The starting design is an antibody Fv that sits across a strand and a helix of its target, a DUF4177 domain-containing protein from Hoylesella.

Here is the target: MQQKVITIAKRFQAVDQYYLNLDSITKDINDKGWIIKQIISTSFEHQPFGQEARYPVLAVTLLIEHP

And here is the starting design: VH: EVQLVESGGGVVQPGGSLRLSCVASGFDFIFIDMNWVRQAPGKGLEWVAFVHLDGKTKYYAESVRGRFTISRDDSKNTVFLQMDSLRPEDTAIYYCAKLPPVGGYFLAETEDDHWGQGTLVTVSS VL: QSALTQPASVSGSPGQSITISCTGTTSNMGGGNYVSWYQQHPGKAPKAIIFDDRLLPSGISNRFSGSKFGNTASLTISGLQAEDEADYYCAAYLGSSRLLFGGGTKVTVL

All the structures and binding effects we discuss are computed predictions, with no laboratory measurement behind them. Binder residues carry H: or L: for the heavy or light chain, target residues have no prefix, and numbering runs sequentially along each chain.

In CDR-H3, H:F106 and H:A108 form backbone hydrogen bonds with the target strand at A9 and T7. H:L107 rests on I6, while H:Y105 lies against I8 and I25 and hydrogen bonds to D28. The other heavy-chain loops gather around K32 on the helix, and CDR-L2 meets R11, Q13 and Y55. We compare each variant with the best so far, which we call the working design.

We begin with H:F106A, L:R54Y and L:P57A, which together are predicted to destabilize the complex. Beforehand, H:F106 covers A9 and K10, L:R54 lies against Q13 and Y55, and L:P57 has no lasting contact. Alanine cannot fill the space of a ring, which may matter, but the variant cannot be placed reliably enough to tell.

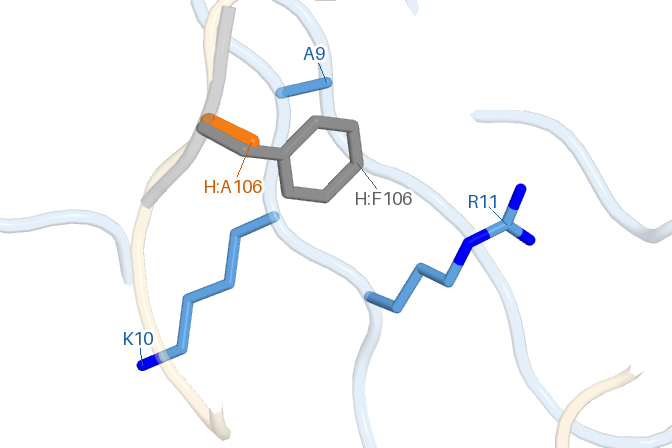
H:F106A beside A9, K10 and R11, with the old side chain gray, the new one orange and target residues blue. Each close-up shows one of several predicted models, with close polar atoms joined by dashes; the text counts only contacts that most of the models share.

Next come L:Y34W and L:F51Q, a pair predicted to stabilize the complex. The tryptophan only grazes Q13, as the tyrosine does, and the framework glutamine gives up a faint contact with R11. These contacts do not explain the gain. Both edits enter the working design.

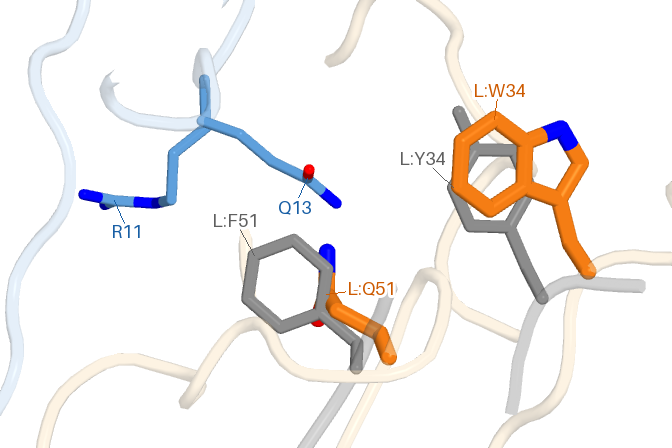
L:Y34W and L:F51Q, with target residues R11 and Q13.

On its own, H:F106L is predicted to destabilize the complex greatly. Leucine keeps the backbone bond to A9 but loses the packing against A9 and K10. The binder shifts and picks up contacts elsewhere, including H:F31 with the target's W34. We can infer that being hydrophobic is not enough here, and that a flat ring fits this surface better. Phenylalanine stays.

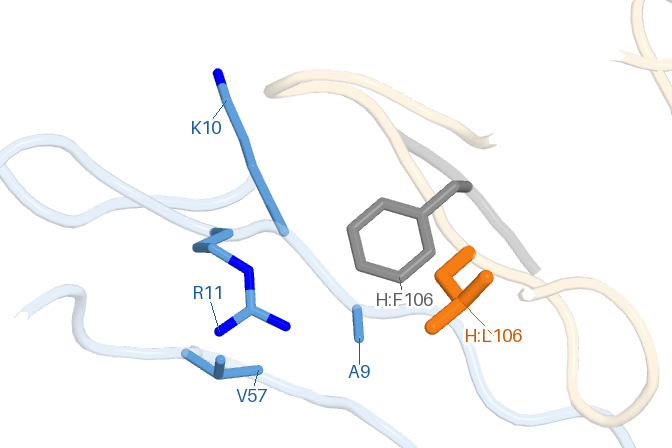
H:F106L among target residues A9, K10, R11 and V57.

Combining H:F31R, H:F106Y, H:L107Y and L:L55I is predicted to destabilize the complex severely. In the working design, H:F31 nestles among I6, I29 and I64, H:F106 holds the strand, and both leucines make only light contact. A charge among those isoleucines is a plausible cost, but with no trustworthy pose we cannot assign blame. We keep none of these edits.

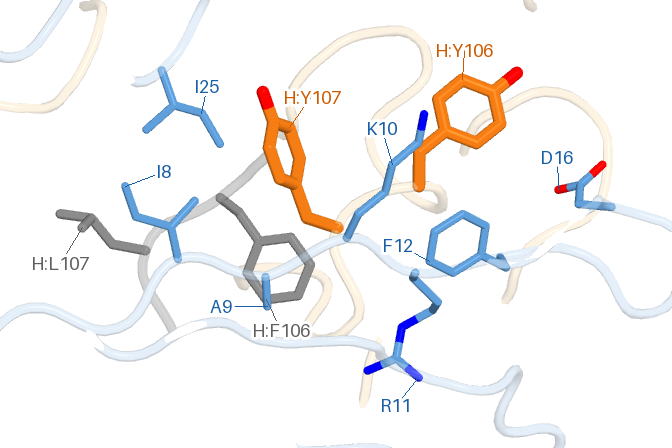
H:F106Y and H:L107Y, laid onto the earlier design's pose, near I8, A9, K10 and R11.

Now take H:H52R, H:F106Y, H:A108V and L:D52Y, a variant predicted to stabilize the complex. Where histidine hardly reaches D28, the longer, positive H:R52 forms a salt bridge. L:Y52 leans on R11, whereas the aspartate has no steady partner in the working design. H:Y106 and H:V108 preserve the backbone bonds and packing along the strand. The new contacts are likely contributors, though no edit is isolated, and all four go forward.

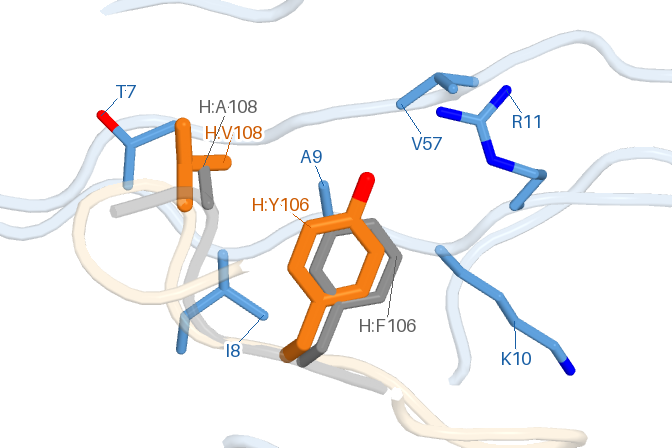
H:F106Y and H:A108V along target residues T7 to R11.

The single edit H:Y105N is predicted to stabilize the complex. Asparagine stays against I8 but gives up the tyrosine's contacts with I25 and D28, including the hydrogen bond. Meanwhile H:E109 settles onto I6 and T7 and bonds to the T7 backbone. Perhaps the smaller residue lets the loop sit more comfortably, with H:R52 already attending to D28. We adopt it.

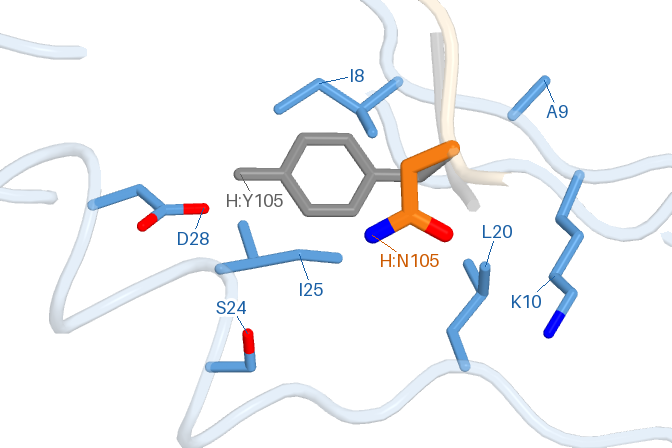
H:Y105N, with I8, I25, D28 and neighboring target residues.

With H:G103P and H:N105D, the prediction is a destabilized complex. Proline loses the glycine's glancing contact with K10, and aspartate leaves I8 and merely brushes K10. Next door, H:Y106 moves onto I8, losing its backbone bond to A9 and its packing on A9 and K10. A stiffer backbone or a charge near I8 could each upset the strand pairing. The working design stands.

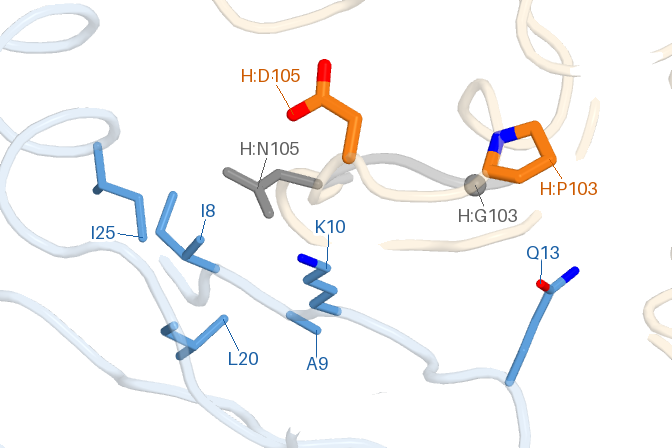
H:N105D and H:G103P near I8, A9, K10 and Q13.

The set H:L53P, H:G104D, H:Y106W and L:N33D is predicted to destabilize the complex sharply. Before these edits, H:L53 touches D28 and makes a backbone hydrogen bond to K32, H:Y106 pairs with A9, and H:G104 and L:N33 skim the surface. No dependable arrangement emerges afterward. Proline might distort CDR-H2, or the added bulk might crowd CDR-H3, but these are guesses. We leave the set behind.

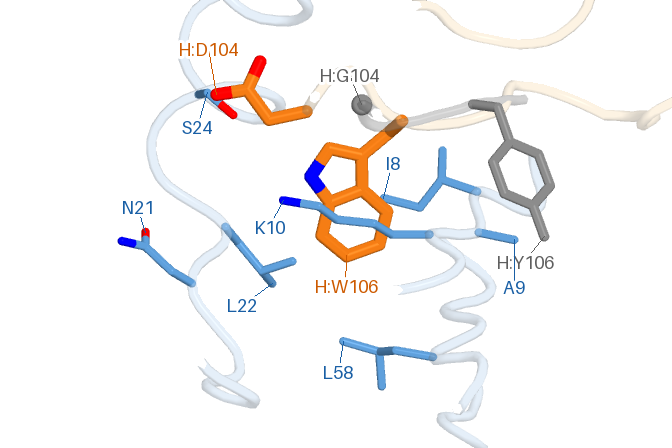
H:Y106W and H:G104D, with target residues including I8, A9, K10 and N21.

Together, H:I30E and H:Y106F are predicted to destabilize the complex. Glutamate keeps the backbone bond to K32 and gains a salt bridge with K4, but the isoleucine's packing on K32 disappears, and H:F31 leaves I29. Phenylalanine retains the strand contacts and adds R11, which also gains a salt bridge from H:E111. Exposed charge pairs may not repay lost packing on the helix, although the missing hydroxyl could also count. Neither edit is kept.

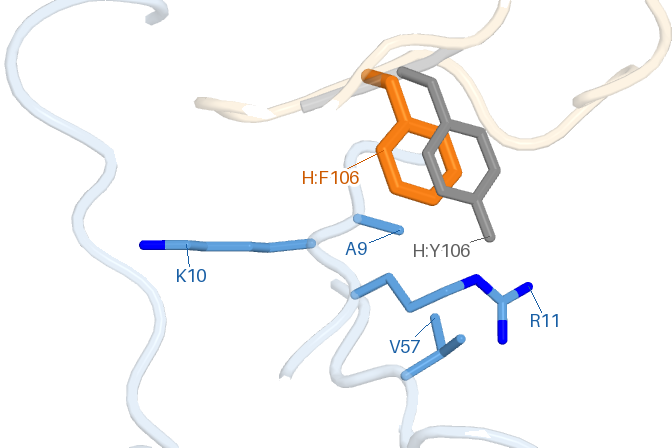
H:Y106F beside A9, K10, R11 and V57.

Consider H:V102A, H:E109G and L:D53N, which are jointly predicted to stabilize the complex. Neither residue at H:102 steadily contacts the target. Glycine surrenders the glutamate's hold on I6 and T7, while H:L107 gains packing on I8. Where aspartate scarcely meets Y55, L:N53 both rests against it and hydrogen bonds to it. A neutral amide may suit that aromatic neighbor better, but the credit belongs to the group, which joins the working design.

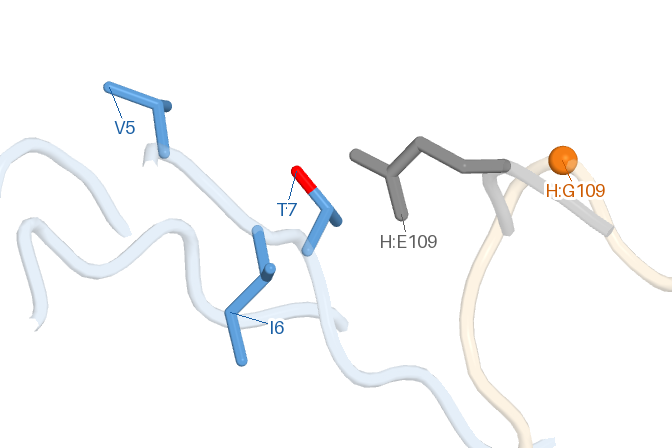
H:E109G next to target residues V5, I6 and T7.

For H:V108K with L:Y52D, the prediction is a strongly destabilized complex. Lysine keeps the valine's contacts with T7 and reaches A9, and aspartate stays against R11 and adds a salt bridge. Elsewhere, H:L107 slips off I8 and H:D54 approaches the like-charged D28. The contacts hardly account for so large a loss, though drawing charged groups out of water may cost more than they recover. We discard both edits.

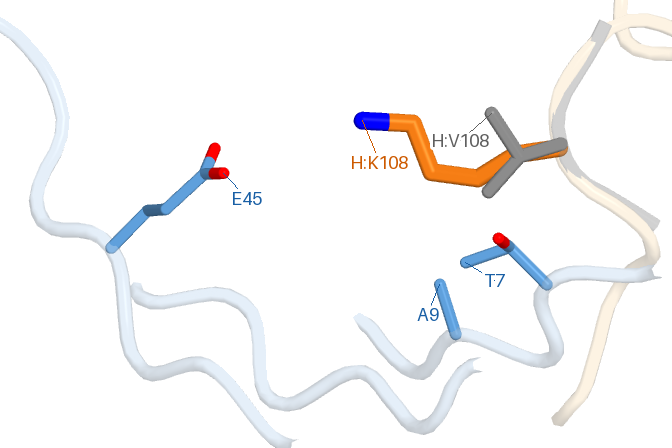
H:V108K with target residues T7, A9 and E45.

A variant carrying H:F31Y, H:G104L, H:V108F and L:L55K is predicted to destabilize the complex greatly. In the working design, H:F31 lies against I29, K32 and I64, H:G104 skims A9 and K10, H:V108 pairs with T7, and L:L55 touches R11. The variant's placement is uncertain, so crowding along the strand and repulsion between lysine and R11 remain conjectures. Nothing carries over.

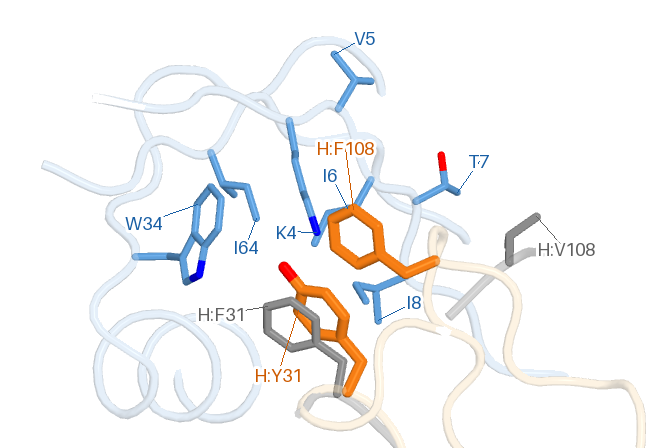
H:F31Y and H:V108F, laid onto the earlier design's pose, near I6, T7, W34 and I64.

By itself, L:L55I is predicted to leave the stability of the complex essentially unchanged. Isoleucine loses the leucine's packing on R11, and L:R54 comes near the target's own R54. This suggests that the leucine's contact contributes little. The working design retains leucine.

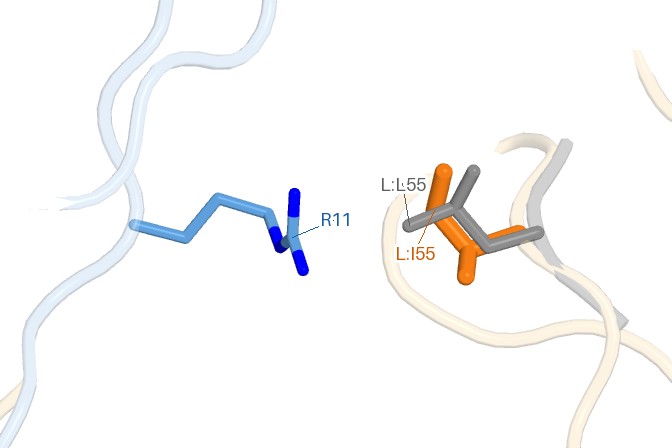
L:L55I beside the target's R11.

We turn to H:L107I, L:Y52D and L:R54I, predicted to destabilize the complex by a wide margin. Leucine's packing on I6 and I8 dwindles to light contact with T7 and I8, while H:N105 loses I8 and H:Y106 loses K10. L:I54 stays on Y55 but lacks the arginine's hydrogen bond to the A53 backbone. L:D52 again adds a salt bridge to R11 without rescuing the variant. Isoleucine branches close to the backbone and may fit poorly at H:107. These edits are dropped.

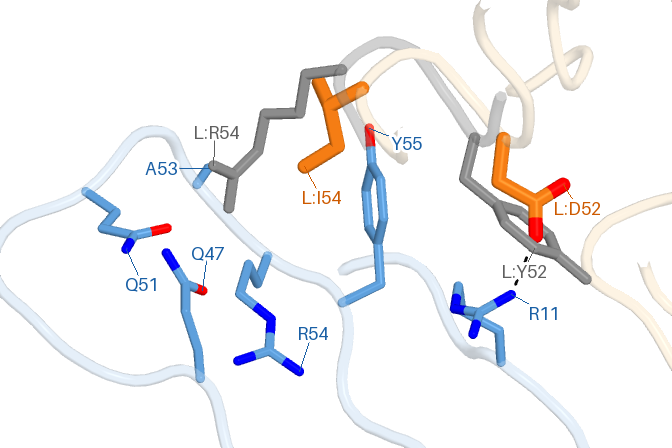
L:R54I and L:Y52D, with target residues including R11, A53 and Y55.

Introducing H:Y106H, H:L107P and L:R54S is predicted to destabilize the complex heavily. Histidine holds A9 and adds a hydrogen bond there, but lets go of K10. Proline keeps I8 and loses I6, and serine keeps the bond to A53 and loses Y55. Each replacement covers less of the target, so lost packing is a reasonable explanation. We stay with the working design.

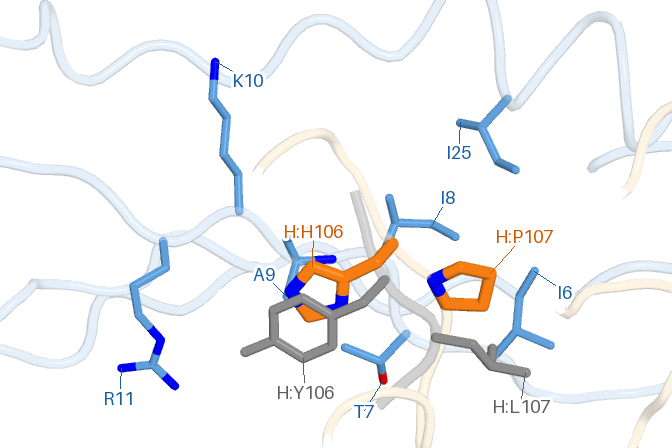
H:Y106H and H:L107P along target residues I6 to R11.

With H:N105D, H:Y106F, L:W34Y and L:L55Y, the complex is predicted to be greatly destabilized. Aspartate again leaves I8, as does H:L107, and phenylalanine trades K10 for R11. L:W34 by now spans R11, F12, Q13 and Y55, whereas tyrosine keeps only Q13. L:Y55 loses the leucine's contact with R11. Packing thins on both chains, which probably explains the result, and we take none of these edits.

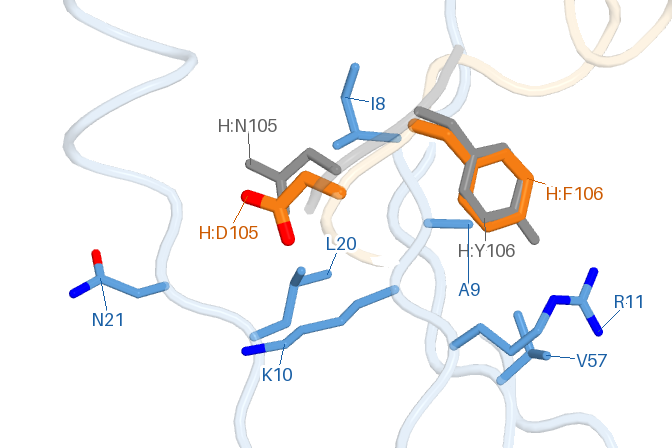
H:Y106F and H:N105D near I8, A9, K10 and R11.

The best design overall therefore carries H:H52R, H:V102A, H:Y105N, H:F106Y, H:A108V and H:E109G, together with L:Y34W, L:F51Q, L:D52Y and L:D53N. It is predicted to form a far more stable complex than the starting design, and its interface is modelled with confidence.

Here is its sequence: VH: EVQLVESGGGVVQPGGSLRLSCVASGFDFIFIDMNWVRQAPGKGLEWVAFVRLDGKTKYYAESVRGRFTISRDDSKNTVFLQMDSLRPEDTAIYYCAKLPPAGGNYLVGTEDDHWGQGTLVTVSS VL: QSALTQPASVSGSPGQSITISCTGTTSNMGGGNWVSWYQQHPGKAPKAIIQYNRLLPSGISNRFSGSKFGNTASLTISGLQAEDEADYYCAAYLGSSRLLFGGGTKVTVL

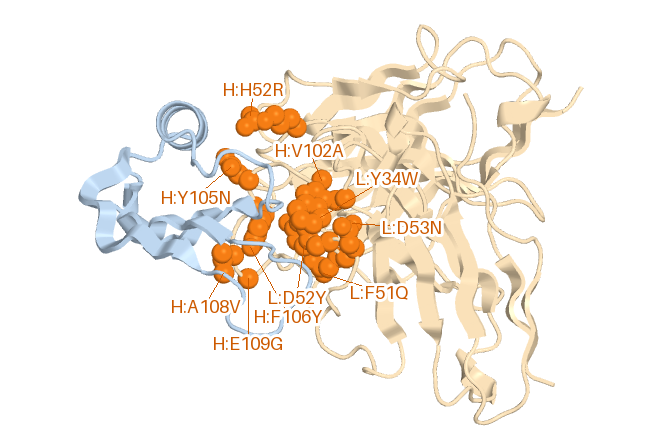
The whole final complex, with the target pale blue, the binder pale orange and side chains that differ from the start as orange spheres.

So what does this target want? Along the strand, the predictions favor backbone pairing with T7 and A9, supported by close side-chain packing. That means a six-membered aromatic ring at H:106, tyrosine in the best design, with leucine at H:107 over I6 and I8 and a small nonpolar residue at H:108. At H:105, compact, neutral asparagine is preferred to tyrosine.

On the helix, they favor hydrophobic H:I30 and H:F31 around K32 and I29, with H:R52 paired to D28 and H:D74 to K32. Around R11 and Y55, they favor broad aromatic side chains at L:34 and L:52, an amide at L:53 and arginine at L:54, while L:55 tolerates isoleucine.

The clearest thing to avoid is losing the ring at H:106. Proline in the contacting heavy-chain loops, charge at H:31, H:105 or H:108, and a return to aspartate at L:52 also fare poorly, though always alongside other edits. In these predictions, a new salt bridge does not make up for lost packing.